Client: This site on a secreted protein from Pseudomonadota mixes arginines with nonpolar and aromatic side chains. How should a binder handle a surface that is both charged and greasy?

Target sequence: MIRLAHILVMAVVTSATSSIAERSQSPARLNTPDVCPDQPPEPEWMREMGPRDAHKRLLIQQIYRAESMQRIVEAQSCECATRYPPWDAAEAEYRDRYATGEYWDIVEATSESRRLANELRKIAKPICEAAGNW

Starting minibinder, 86 residues: QNLSIDELRKVFDEDDVLMFLKYVDAAKAAIKENSDPELSDPVSQAFSQLFAFVRTHEKKEQELFKKVIEKVFGDNPLYKQFMAEQ

Folding the sequences together gives this model.
């Protein structure tokens, strides 16, 4: 099946890029996607973290994203429950490994988690697109 | 504006560009929702998230993101307040 090229050439080159940019200019809600509407929301305590803790909130978000991508790759499947697990594991990893860390250690851990998630995404994205969950 | 975003796409992973734009849009929305002439917590939080994301990148990459931030927000008084407090 020609998954990406056939559909994306007609629609994605023009409208998907514009649609992504325009939707990125929408209201300040980072988690209002049309796919997987039952995904667990970011925990309220994270959404309430103040400006001084933005680096901590970002680390947990990147841990969660990397977990999501890793689960898809391991399952070779992109059901919504696979892509969007409960936040509990990401919260626990943050608490157990990073919560007492210094600022720049947290920033470095975030960079590592972001890069891991990006690497895994290269494999996970086509799987999720084929499932209609990207 | 599309030219600056196109420059980002030449350098960065597509997911990083999309995440950056979400944080930019969150800051725009926070400013729009706040008519207060002084920096408020929601606006400060939105900019703090944006710069936290930028800081996780290599120094050369950070400069590209900062260039776009300055194009979008450089004339905004709340942005200027935020930057003065950093």

Consultant: We can take it swap by swap. All structures and binding outcomes here are computed, not measured.

Client: Binder Asp25, in helix 2, only grazes target Ser26. Does the D25L variant hold on more tightly?

Consultant: Seemingly not; its predicted grip loosens greatly. No reliable bound arrangement emerges, which that faint contact doesn't explain.

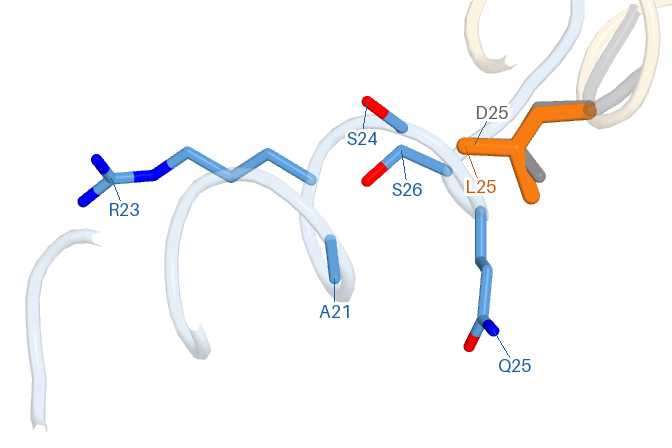
D25L on the earlier pose near target Gln25 and Ser26, with the old side chain gray, the new orange and target residues blue. Each close-up shows one of several predicted models, with close polar atoms joined by dashes; the text counts only contacts that most of the models share.

Client: Binder Lys22 rests against target Leu30. Is K22E better, worse or a tie?

Consultant: Better, as predicted, and it becomes the best design so far. The binder shifts, and Glu22 meets target Pro27, Ala28 and Arg29, hydrogen-bonding to the backbone of Arg29 and Leu30. Removing a positive charge near Arg29 probably helps.

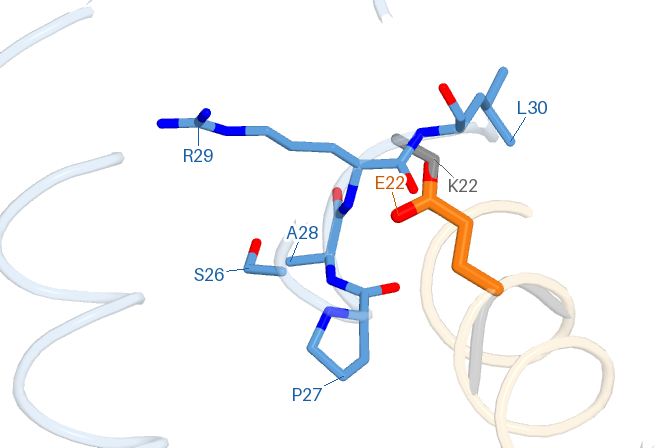
K22E beside the target loop from Ser26 to Leu30.

Client: Binder Thr56, in helix 3, touches target Thr110 and hydrogen-bonds with Ser111 and Arg114. Say whether T56E raises binding.

Consultant: It doesn't; predicted binding falls sharply, with no dependable pose. Glutamate may be too long here, despite the nearby arginine.

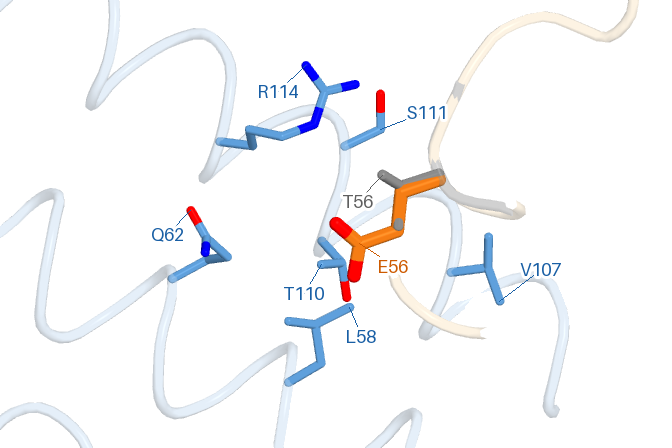
T56E on the earlier pose, near target Thr110, Ser111 and Arg114.

Client: Binder Phe53 brushes target Leu58 and Arg114. Does F53D gain or lose affinity?

Consultant: It loses predicted affinity. Aspartate brushes the same residues, but binder Met19 and Thr56 lose packing. Phenylalanine's nonpolar bulk may support its neighbours.

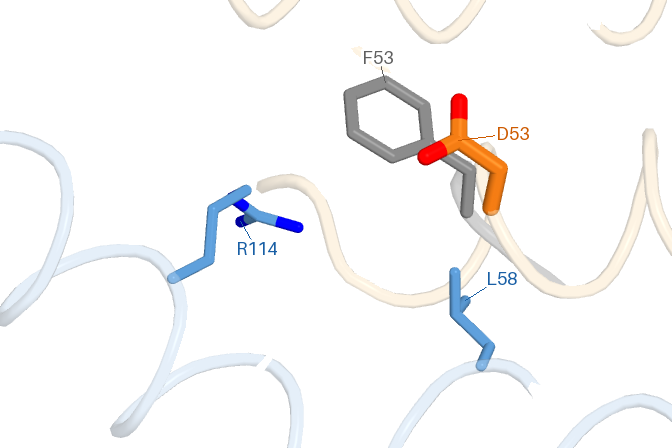
F53D near target Leu58 and Arg114.

Client: Binder Met19 lies against target Arg65 and Arg114. After M19Q, is binding more or less avid?

Consultant: Far less avid in the prediction, with no convincing placement. Methionine probably suits the arginines' hydrocarbon stems better than a polar amide does.

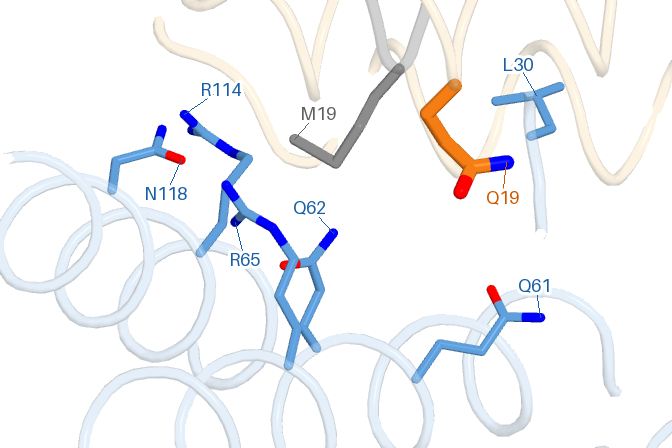
M19Q near target Arg65 and Arg114.

Client: Binder Asp13, in a loop, scarcely reaches target Asn118 and Lys122. Would D13L strengthen binding?

Consultant: No, predicted binding stays about the same, so Asp13 remains. Leucine settles against target Asn118, while contacts elsewhere come and go.

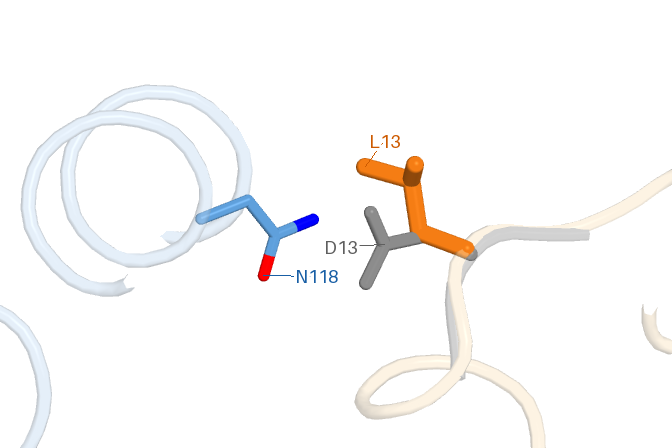
D13L beside target Asn118.

Client: Binder Ala52 sits against target Ala54. Does A52R hold on more tightly?

Consultant: Seemingly not; its modelled grip is far looser. Arginine hydrogen-bonds to target Tyr103, but the binder docks differently, suggesting that the long side chain doesn't fit the earlier arrangement.

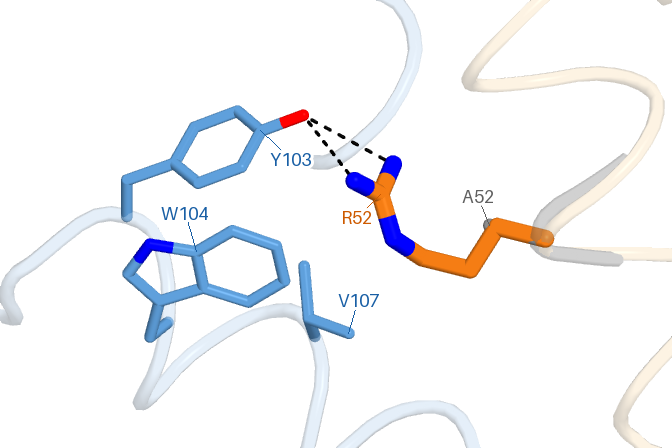
A52R in the new pose, near target Tyr103, Trp104 and Val107.

Client: Binder Ser48 touches target Pro51. How would you tag S48V: better, worse or tie?

Consultant: Worse, by prediction. Valine touches target Pro51 and Ala54, but binder Glu14 loses a salt bridge to target Lys125. The branched side chain may nudge the helix unfavorably.

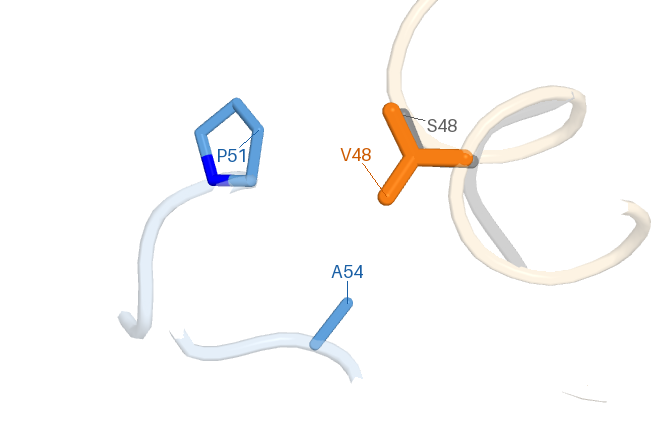
S48V beside target Pro51 and Ala54.

Client: Binder Asp16 pairs with target Arg114 and Asn118, binder Glu22 holds the Arg29 loop, and binder Ala52 meets target Ala54. Does D16Q+E22S+A52I raise binding?

Consultant: It doesn't; computed binding drops steeply, leaving no trustworthy pose. Lost charge pairing or crowding could contribute, but no single swap can be blamed.

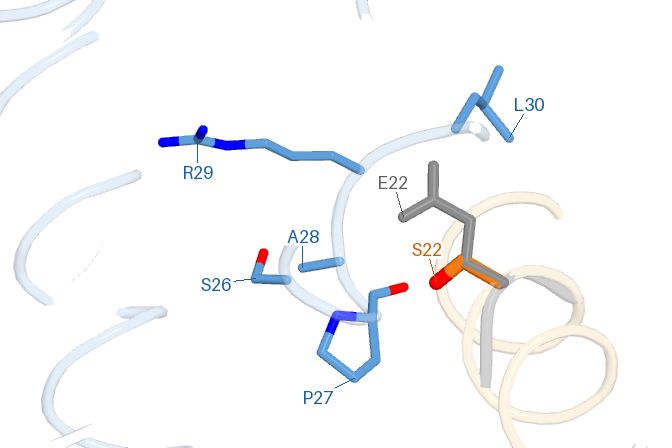
E22S on the earlier pose, beside target Ser26 through Leu30.

Client: Binder His57 leans on target Arg114. Does H57Q gain or lose affinity?

Consultant: Neither; predicted affinity is conserved, and His57 stays. Glutamine only skims Arg114, and the shifted binder trades contacts elsewhere, perhaps evenly.

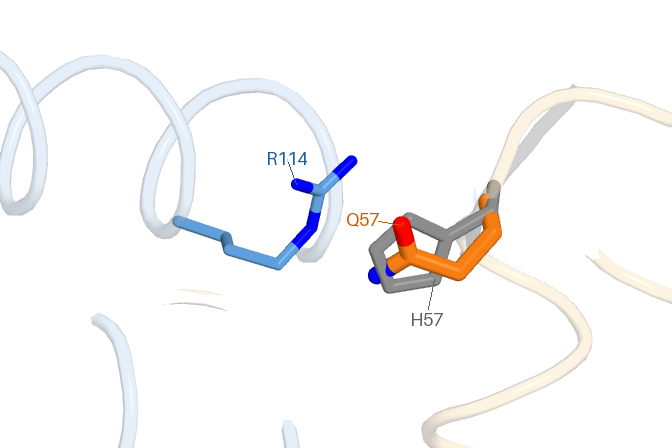
H57Q beside target Arg114.

Client: Back to binder Thr56, against target Thr110, Ser111 and Arg114. After T56F, is binding more or less avid?

Consultant: Much less avid, the prediction suggests, with no credible docking. Since glutamate also fares badly, this spot probably needs a compact side chain with threonine's hydrogen bonding.

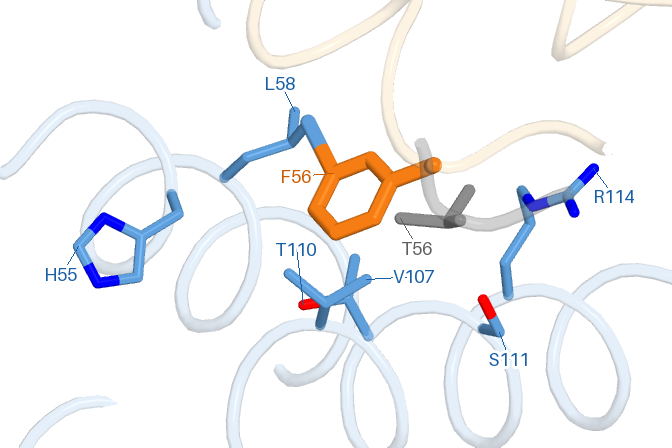
T56F among target Val107, Thr110, Ser111 and Arg114.

Client: If the binder carried A52H, replacing the alanine against target Ala54, would binding strengthen?

Consultant: No, it is expected to weaken. Histidine reaches target His55 and hydrogen-bonds to Tyr103, but binder Ser48 and Gln49 each give up a contact. As with arginine, size seems the problem.

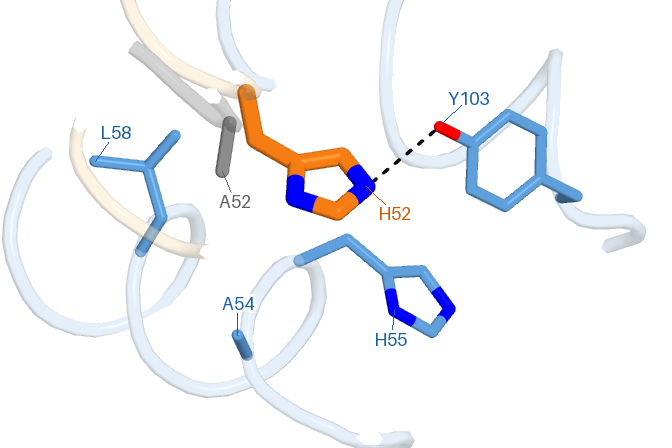
A52H near target Ala54, His55 and Tyr103.

Client: Binder Arg55 hydrogen-bonds to target Tyr103. Does R55H hold on more tightly?

Consultant: Seemingly yes; its predicted grip tightens, and it joins K22E in the best design so far. Histidine keeps that bond and nestles against target Tyr103, Trp104 and Val107. A compact ring probably suits this largely aromatic patch.

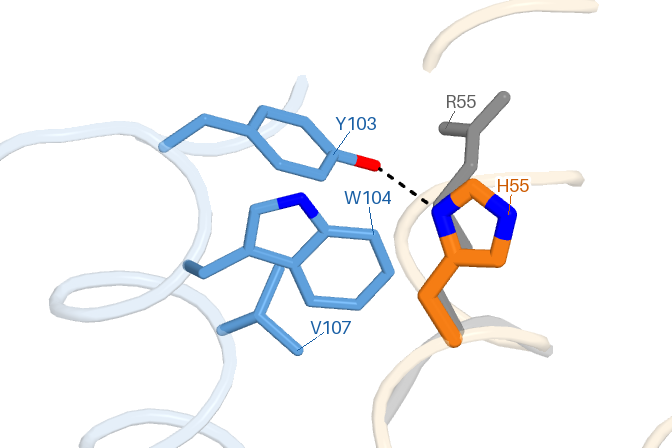
R55H beside target Tyr103, Trp104 and Val107.

Client: Binder Glu22 now touches target Leu30 and bonds to the Arg29 and Leu30 backbone. Is E22D better, worse or a tie?

Consultant: A predicted tie, so Glu22 stays. Aspartate bonds to the target's Ala28 and Arg29 backbone and forms a salt bridge with Arg29, without evident benefit.

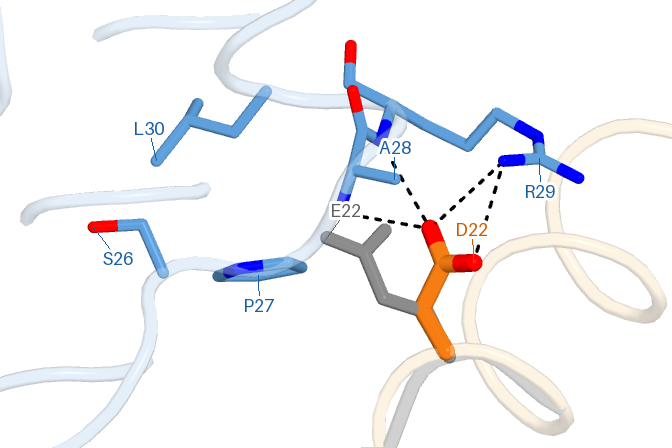
E22D beside target Pro27, Ala28 and Arg29.

Client: Say whether E22Q, neutralizing that same backbone-binding glutamate, raises binding.

Consultant: It doesn't; predicted binding is flat, and Glu22 remains. Glutamine touches target Pro27 and Leu30 without those bonds. The earlier gain may therefore owe more to losing lysine than to adding an acid.

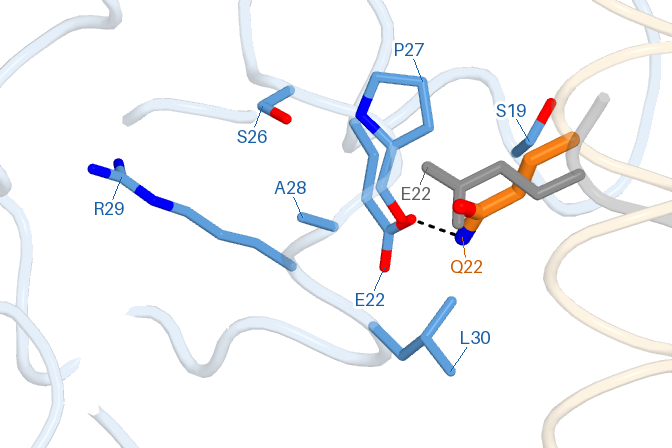
E22Q near target Pro27, Arg29 and Leu30.

Client: Binder Gln45 lies over target Gly50 and Pro51. Does Q45V gain or lose affinity?

Consultant: Neither; modelled affinity holds, and the swap isn't kept. Valine covers the same residues in a shifted pose, so the amide seems dispensable.

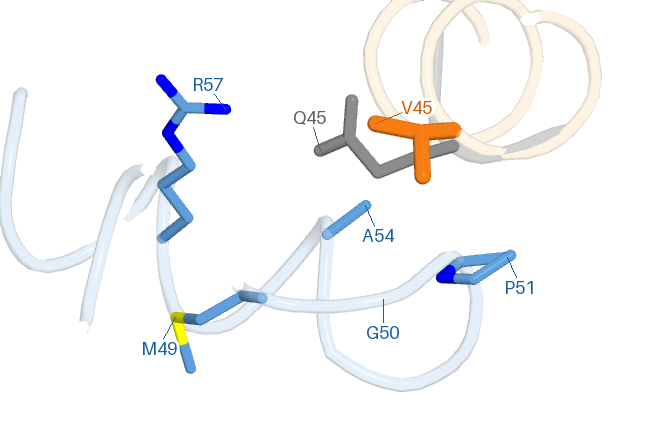
Q45V beside target Gly50 and Pro51.

Client: Binder Glu14 now has no consistent target partner. After E14M, is binding more or less avid?

Consultant: Apparently neither; predicted binding looks unchanged, and Glu14 stays. The pose shifts, but methionine finds no lasting partner either.

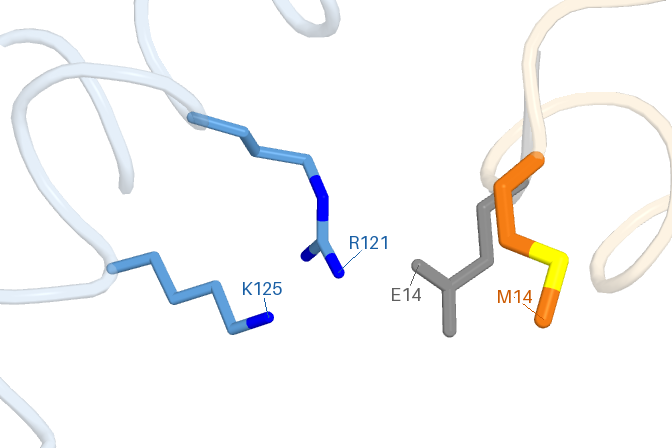
E14M with target Arg121 and Lys125.

Client: Binder Asp16 engages target Arg114 and Asn118, binder Leu18 grazes target Leu30 and Asn31, and binder Phe53 contacts target Leu58 and Arg114. Would D16N+L18M+F53V strengthen binding?

Consultant: No, it is predicted to stay about the same, so none is kept. In a shifted pose, Asn16 hydrogen-bonds to both partners, Met18 grazes target Arg121, and Val53 keeps target Leu58. The salt bridge and ring seem replaceable, at least in this combination.

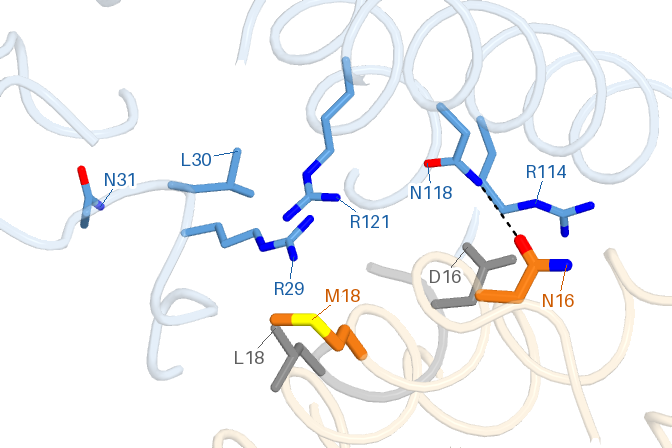
D16N+L18M near target Leu30, Arg114, Asn118 and Arg121.

Client: Binder Tyr23 touches target Pro27 and Leu58. It and binder Gln49 hydrogen-bond to target Gln61, while binder Gln45 covers target Gly50 and Pro51. Tag Y23L+Q45T+Q49M: better, worse or tie?

Consultant: Better, by prediction, and all are kept. Leu23 has no steady partner, Thr45 touches target Gly50, and Met49 lies across target Ala54, Arg57 and Leu58. Methionine's nonpolar packing is a plausible contributor, but no variant isolates it.

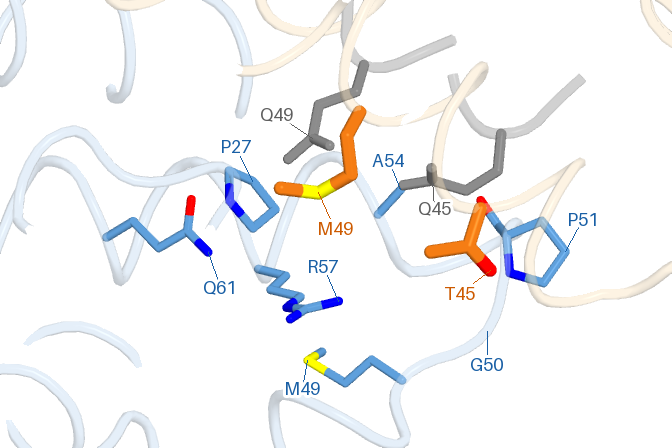
Q45T+Q49M near target Gly50, Ala54 and Arg57.

Client: Which design is best overall?

Consultant: The one carrying K22E+Y23L+Q45T+Q49M+R55H. It is predicted to bind far better than the start, with a confidently modelled interface.

Final sequence: QNLSIDELRKVFDEDDVLMFLELVDAAKAAIKENSDPELSDPVSTAFSMLFAFVHTHEKKEQELFKKVIEKVFGDNPLYKQFMAEQ

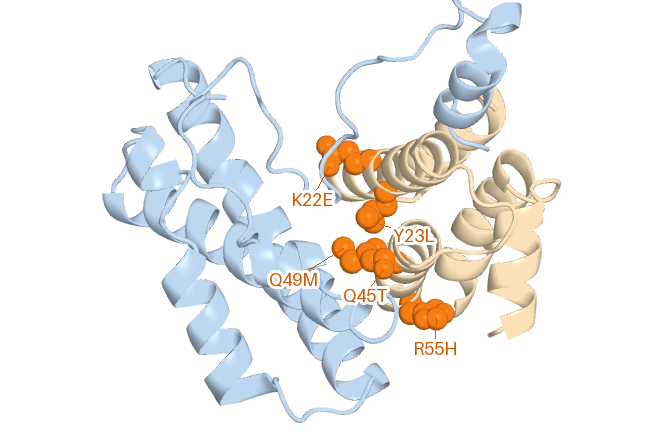
The final complex, with the target pale blue, the binder pale orange and changed side chains as orange spheres.

Client: So what does this target want from a binder?

Consultant: Along binder helix 2, the predictions favor nonpolar Met19 against target Arg65 and Arg114, and an acid or glutamine rather than lysine at position 22. Binder Asp15 and Asp16 pair with target Arg121 and Arg114, though neither is swapped alone.

Along helix 3, they favor small residues at 48 and 52, a nonpolar one at 53, histidine at 55 against target Tyr103 and Trp104, and threonine at 56 beside target Ser111 and Arg114. Binder Met49 is favored as part of a combination.

They argue against enlarging binder positions 48, 52 or 56, putting polar groups at 19 or 53, and replacing Asp25 with leucine. Even among so many arginines, an added acid appears useful only where its shape fits.